Engineer: The target is the small subunit of acetolactate synthase from Bacillota, or possibly one domain of it. The site spans an exposed strand edge, a neighbouring helix and nearby strands and loops.

Target: MDGIKQRIISILVSNQPGVLSRIAGLFSRRGYNIDALTVCATEDERYSRMTITVTAQPATVRQIVAQLEKQEDVIKVVGFDGSEVAYRELLLIKLAVSPAERSQIVDLCTLFKAKAIDINADSIMLELTGSPEKVDNFVKNLSVYTILEMARTGGAALERGGGSMAADVSAGEE

Starting 63-residue minibinder: DHLKNTTVSVYAMNADDDDEDGGGLRMFLQVKNPTKQELADAFRLGDRLAKRYDMVSIRVDRQ

Structure prediction before any mutation:
């Protein structure tokens, strides 16, 4: 089994000072390499959502989830197996462009559903929201241009379907 | 050619693109090839920023 892949863990946590550091510290102490960590506000001001990505085997993800469930600040944690999750990153990328290059870049934006958010005589800034694969492909297609600067976030994730983490109380088995 | 110093790059990005609700600042940290201490420091900074901003994202790039 080729089980080492980027895995996505969603954590609903109470809004307490230091919660990000405590969760990150758990990963560090056990040698789990965090690829990205994003904390977002939720509709409920009592809680925040952390989305963590790690490159790990499924068994390791199960261990991480079990350890997170023991943390006082953690209300709920779910590890995703890929197809049941929507995970999206934000990319902002600024290119030096000539007038001759602009139409080609606009065509790429159309194909990737990216937006041009700042257009100047000799530069353009693009915004893309997408999966890590989509972002990687977009950046790869832009590598033939001069990239002035780029900022890429970690992502947020929610499980597909109509359920919610607060309603999912299937902790009885584990 | 010199030792690549791991840097924590901090970006503030305006989420206000469609202006229905106005966006707040989103804080992004990019951490490249960090030592364990540098990574711990980055997460502590993220923790402080999370008290002020609705979204904080930390991306760790390793070669």

Analyst: All structures and effects on binding here come from prediction, not experiment. The binder's third strand pairs with target D35 to A41, and its second helix lies against target L20 to A24. Replacements are always on the binder, and the reference is the best design so far.

Engineer: Take Q30L, D47L, V56N and V60Y. Q30 touches target A151, D47 hydrogen-bonds to target G18 and S21, and V56 and V60 pair with the target strand.

Analyst: The variant is predicted to bind far worse. No reliable pose emerges, so contacts cannot explain the loss.

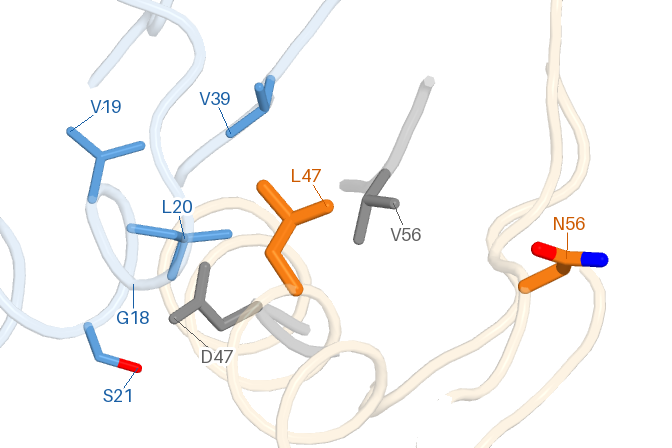
D47L and V56N overlaid on the reference pose near target G18 to S21 and V39, with old side chains gray, new ones orange and target residues blue. Each close-up shows one of several predicted models, with close polar atoms joined by dashes; the text follows the consensus of the predictions, so the two can differ.

Engineer: And M13E, F43W, G46L and S57L? M13 touches target L92, F43 sits among target L20, A24, I34 and L37, G46 grazes L20, and S57 hydrogen-bonds to target T38 and G154.

Analyst: Computed binding goes down sharply, again without a dependable pose. Larger side chains may crowd the helix contact.

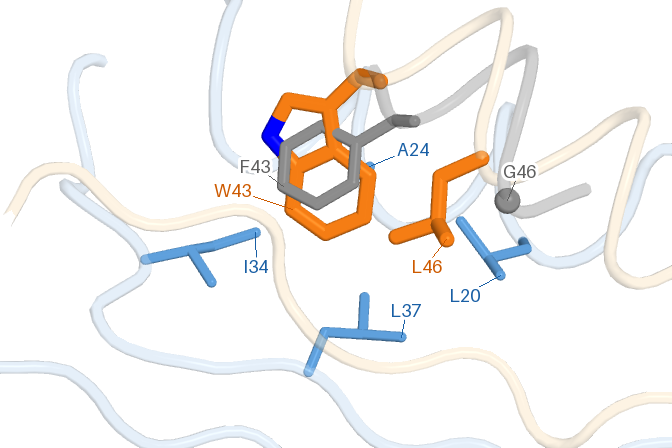
F43W and G46L overlaid on the reference pose near target L20, A24, I34 and L37.

Engineer: What about Q30K, D54E, M55H and S57V? Besides the Q30 and S57 contacts, D54 pairs with target A41, and M55 lies against target T38 and C40.

Analyst: The calculation disfavors it. K30 loses contact, E54 loses the backbone pairing, H55 keeps only C40, and V57 packs without hydrogen bonds. The strand probably grips less well.

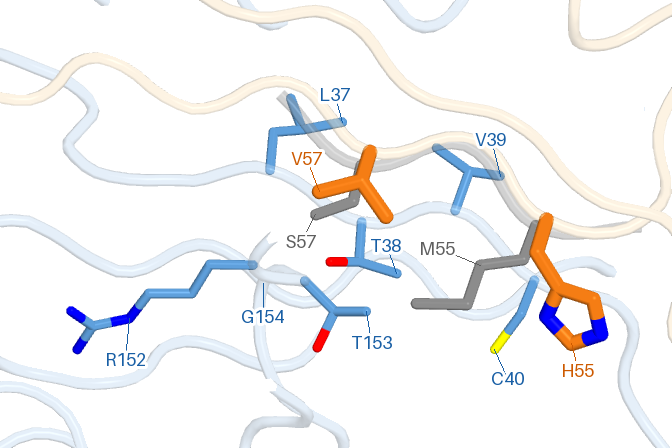
S57V and M55H near target T38, C40 and T153.

Engineer: Next come F28H, Q30K, D47L and D54V. F28 rests on target L90 and T153, and the others are as described.

Analyst: This is predicted to be neutral. H28 and K30 lose contact, L47 only packs against target L20, and V54 keeps its pairing. New contacts from binder Y11 to target R152 and T153 may compensate.

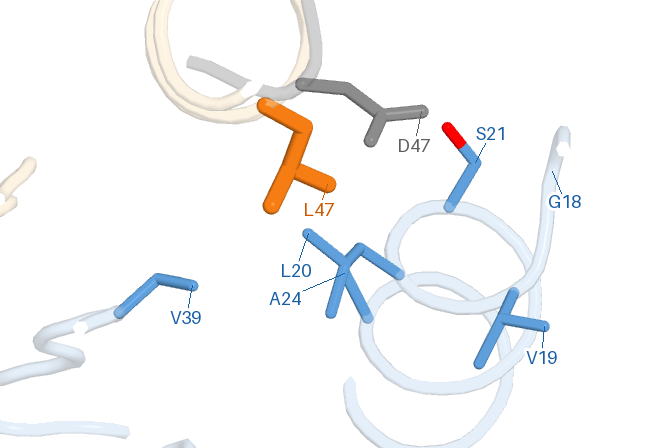
D47L near target G18 to S21.

Engineer: How about S57Y and V60I? S57 bonds to target T38 and G154, and V60 pairs with target D35.

Analyst: The variant is predicted to bind far better and becomes the reference. Y57 trades hydrogen bonds for packing on target T38 and T153. I60 keeps the pairing and reaches target I34, while binder L25 gains target L92 and T153. Extra nonpolar burial may explain the gain.

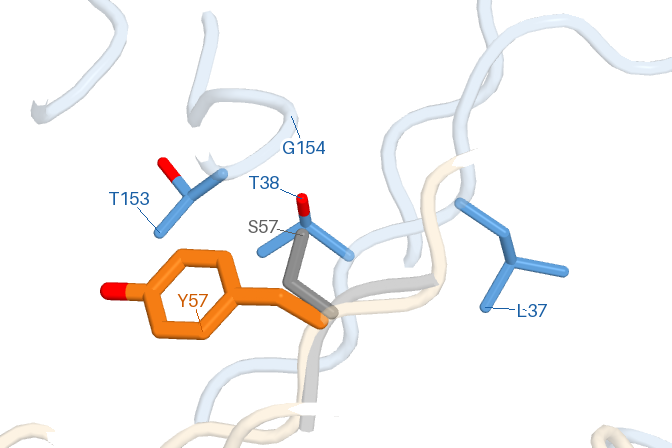
S57Y near target T38, T153 and G154.

Engineer: From there, take S9N, M27Q, R44K and Y57S. S9 and M27 lack steady contacts, R44 grazes target S21, and Y57 packs as described.

Analyst: Computed binding goes up, so all four carry forward alongside I60. S57 regains its hydrogen bonds, K44 bonds to target S21 through backbone, and N9 and Q27 stay off the target. Tyrosine looks dispensable, hinting that I60 drove the earlier gain.

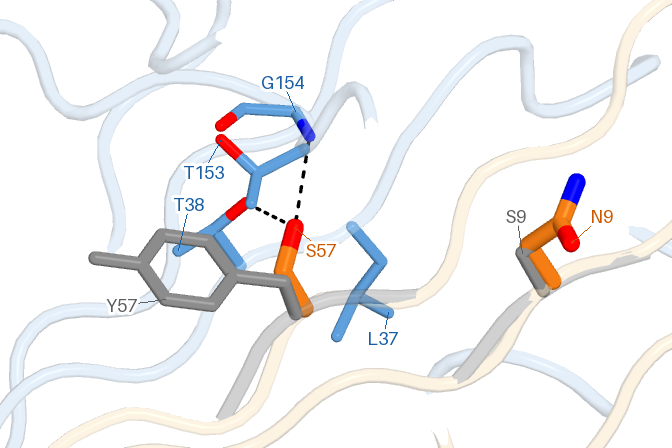
Y57S and S9N, with target T38, T153 and G154.

Engineer: Now D21N, S57L, R59Y and R62K. Binder D21, R59 and R62 form salt bridges with target K115, E89 and D35 respectively, and S57 has its hydrogen bonds.

Analyst: That is predicted to be very damaging. All three bridges vanish and L57 only packs. Y59 hydrogen-bonds to target R152, apparently too little compensation.

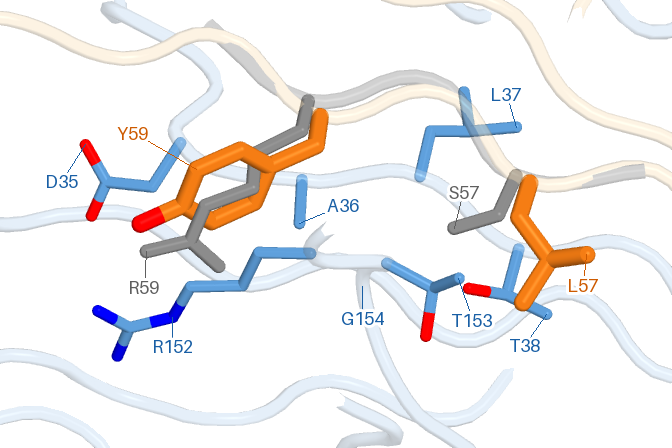
R59Y and S57L near target T38, R152 and T153.

Engineer: What of D21N with D54E? D21 bridges to target K115 and touches target I117, while D54 pairs with target A41.

Analyst: The pair is predicted to be tolerated, and the reference stays. N21 merely brushes I117, and E54 keeps the pairing. The K115 bridge seems expendable, perhaps because nearby target E127 repels aspartate.

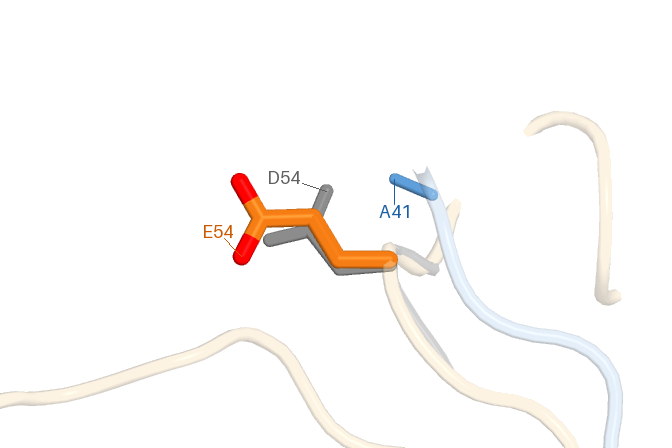
D54E beside target A41.

Engineer: And V31T with K51E, where neither old residue steadily touches the target?

Analyst: Computed binding is about unchanged. Binder D21 slips off target I117, but both new residues remain outside the interface, which probably explains the indifference.

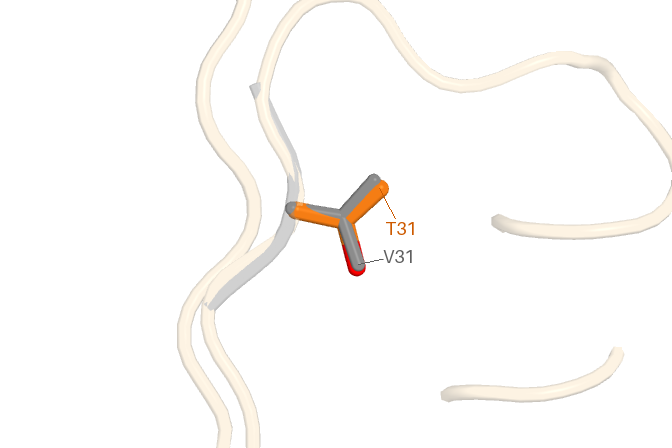
V31T, with no target residue close enough to draw.

Engineer: Consider D21E, D47A, I58L and R59K. D21 and R59 have their bridges, D47 now bonds to the backbone of target V19 to S21, and I58 pairs with target L37.

Analyst: It is strongly disfavored by the calculation. L58 still pairs, but both bridges and the D47 hydrogen bonds disappear. Lysine keeps the charge at 59, so arginine's reach and shape may matter.

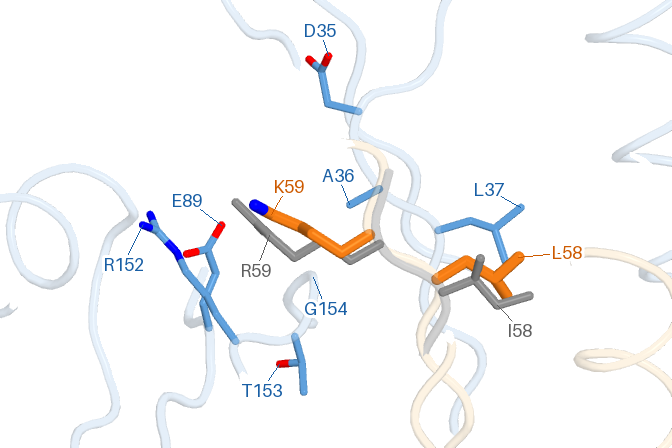
R59K and I58L near target L37, E89 and R152.

Engineer: Then Y11D, F43A, M55I and R62N? Y11 covers target A151 to T153, F43 touches target A24, I34 and L37, M55 meets target T38 and C40, and R62 bridges to target D35.

Analyst: The variant is predicted to bind much worse, and its pose is unresolved. Removing two aromatic rings plausibly strips away important packing.

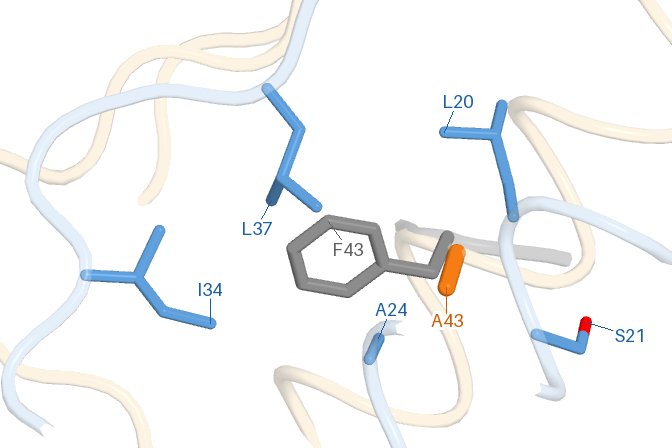
F43A near target A24, I34 and L37.

Engineer: Take D47V and R62H. D47 bonds to the start of the target helix, and R62 contacts target N33, I34 and D35.

Analyst: These are predicted to be highly deleterious. V47 just touches target L20, and H62 only bonds to N33. Since D47L was tolerated in an earlier combination, the loss at 62 may matter more.

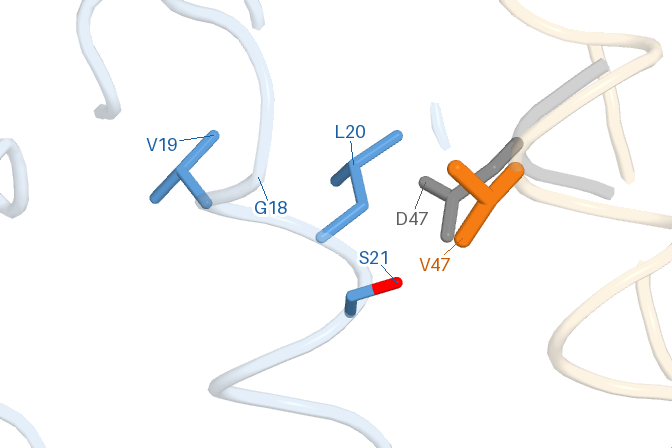
D47V near target G18 to S21.

Engineer: What about D21L and S57K, at the bridge to target K115 and the bonds to target T38 and G154?

Analyst: Computed binding goes down steeply. L21 loses contact, K57 shifts to the backbone of target R152 and T153, and binder Y11 loses its hydrogen bond to R152. Lysine may disturb that corner.

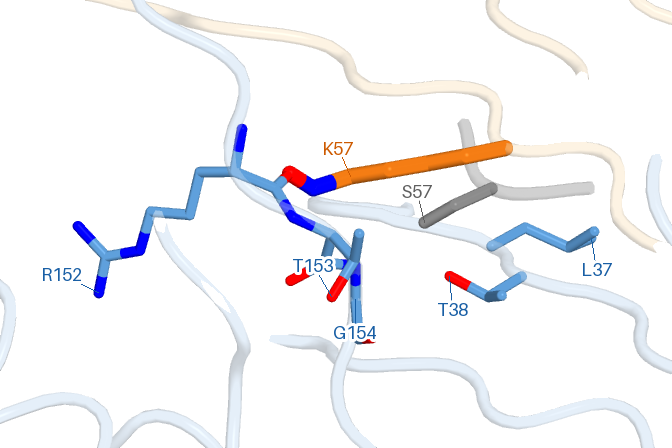
S57K near target T38 and R152 to G154.

Engineer: Now Y11F, K44E, G46A and S57D. Y11 bonds to target R152, K44 to target S21, and S57 to target T38 and G154, while G46 grazes target L20.

Analyst: This is predicted to bind worse. A46 packs against L20 and D57 keeps serine's bonds, but F11 and E44 lose their hydrogen bonds. Those losses, or the added negative charge, may be responsible.

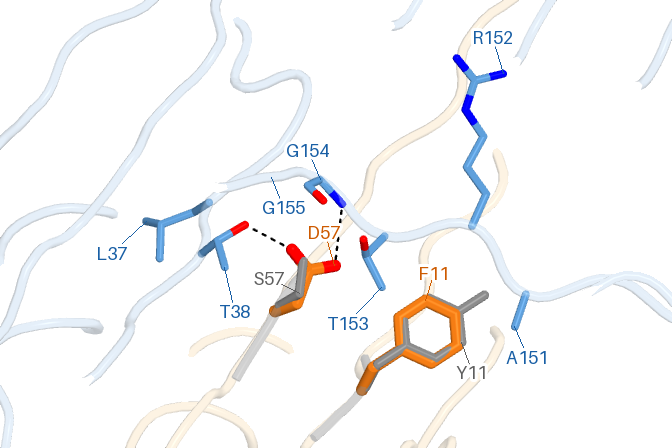
S57D and Y11F near target T38 and A151 to G154.

Engineer: And G22A, L25Y, K44I and R62N? G22 brushes target L92, I117 and E127, L25 rests on target L92 and T153, K44 bonds to target S21, and R62 bridges to target D35.

Analyst: The calculation strongly disfavors it. A22 and N62 lose contact, I44 only grazes S21, and Y25 swaps L92 for target L90. Losing R62 is again a plausible cause.

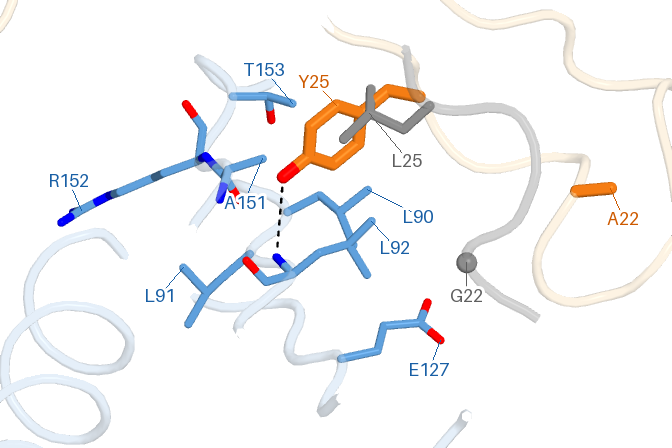
L25Y and G22A near target L90, L92 and T153.

Engineer: How do Q27M, V56I, R59W and I60K fare? Q27 is off the interface, V56 pairs with target V39, R59 bridges to target E89, and I60 touches target I34 and D35.

Analyst: They are predicted to be severely damaging. M27 stays clear and I56 still pairs, but W59 only packs on target A36, and K60 loses both I34 and its pairing. That end of the strand probably loosens.

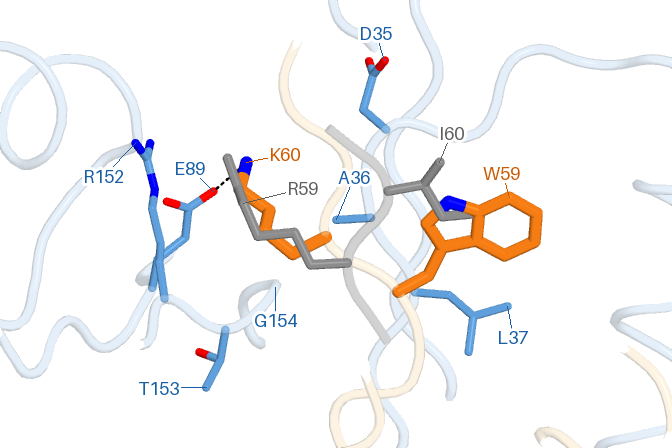
R59W and I60K near target D35, A36 and E89.

Engineer: Which design is best overall?

Analyst: The one carrying S9N, M27Q, R44K and V60I, predicted to bind far better than the start: DHLKNTTVNVYAMNADDDDEDGGGLRQFLQVKNPTKQELADAFKLGDRLAKRYDMVSIRIDRQ

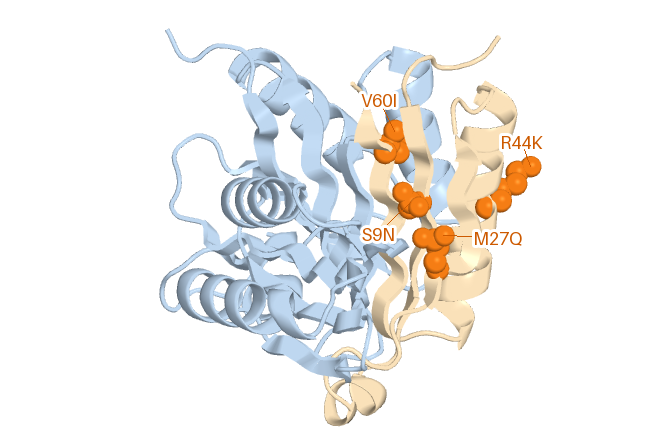
The final complex, with the target pale blue, the binder pale orange and changed side chains as orange spheres.

Engineer: So what does this target want?

Analyst: The predictions favor backbone pairing from binder positions 54, 56, 58 and 60 along target D35 to A41, with isoleucine at 60 reaching target I34. They favor nonpolar packing from binder F43, L25 and M55, tyrosine at 11, and arginines at 59 and 62 facing target E89 and D35. Serine suits 57, though tyrosine also fits. Aspartate at 47 suits the exposed backbone starting the target helix, while 21, 31, 51 and the side chain at 54 look more permissive.

Replacing either arginine or F43, or putting charge at 57 or 60, always accompanies worse predicted binding. These look best avoided, although every variant combines replacements, so individual effects remain inferences.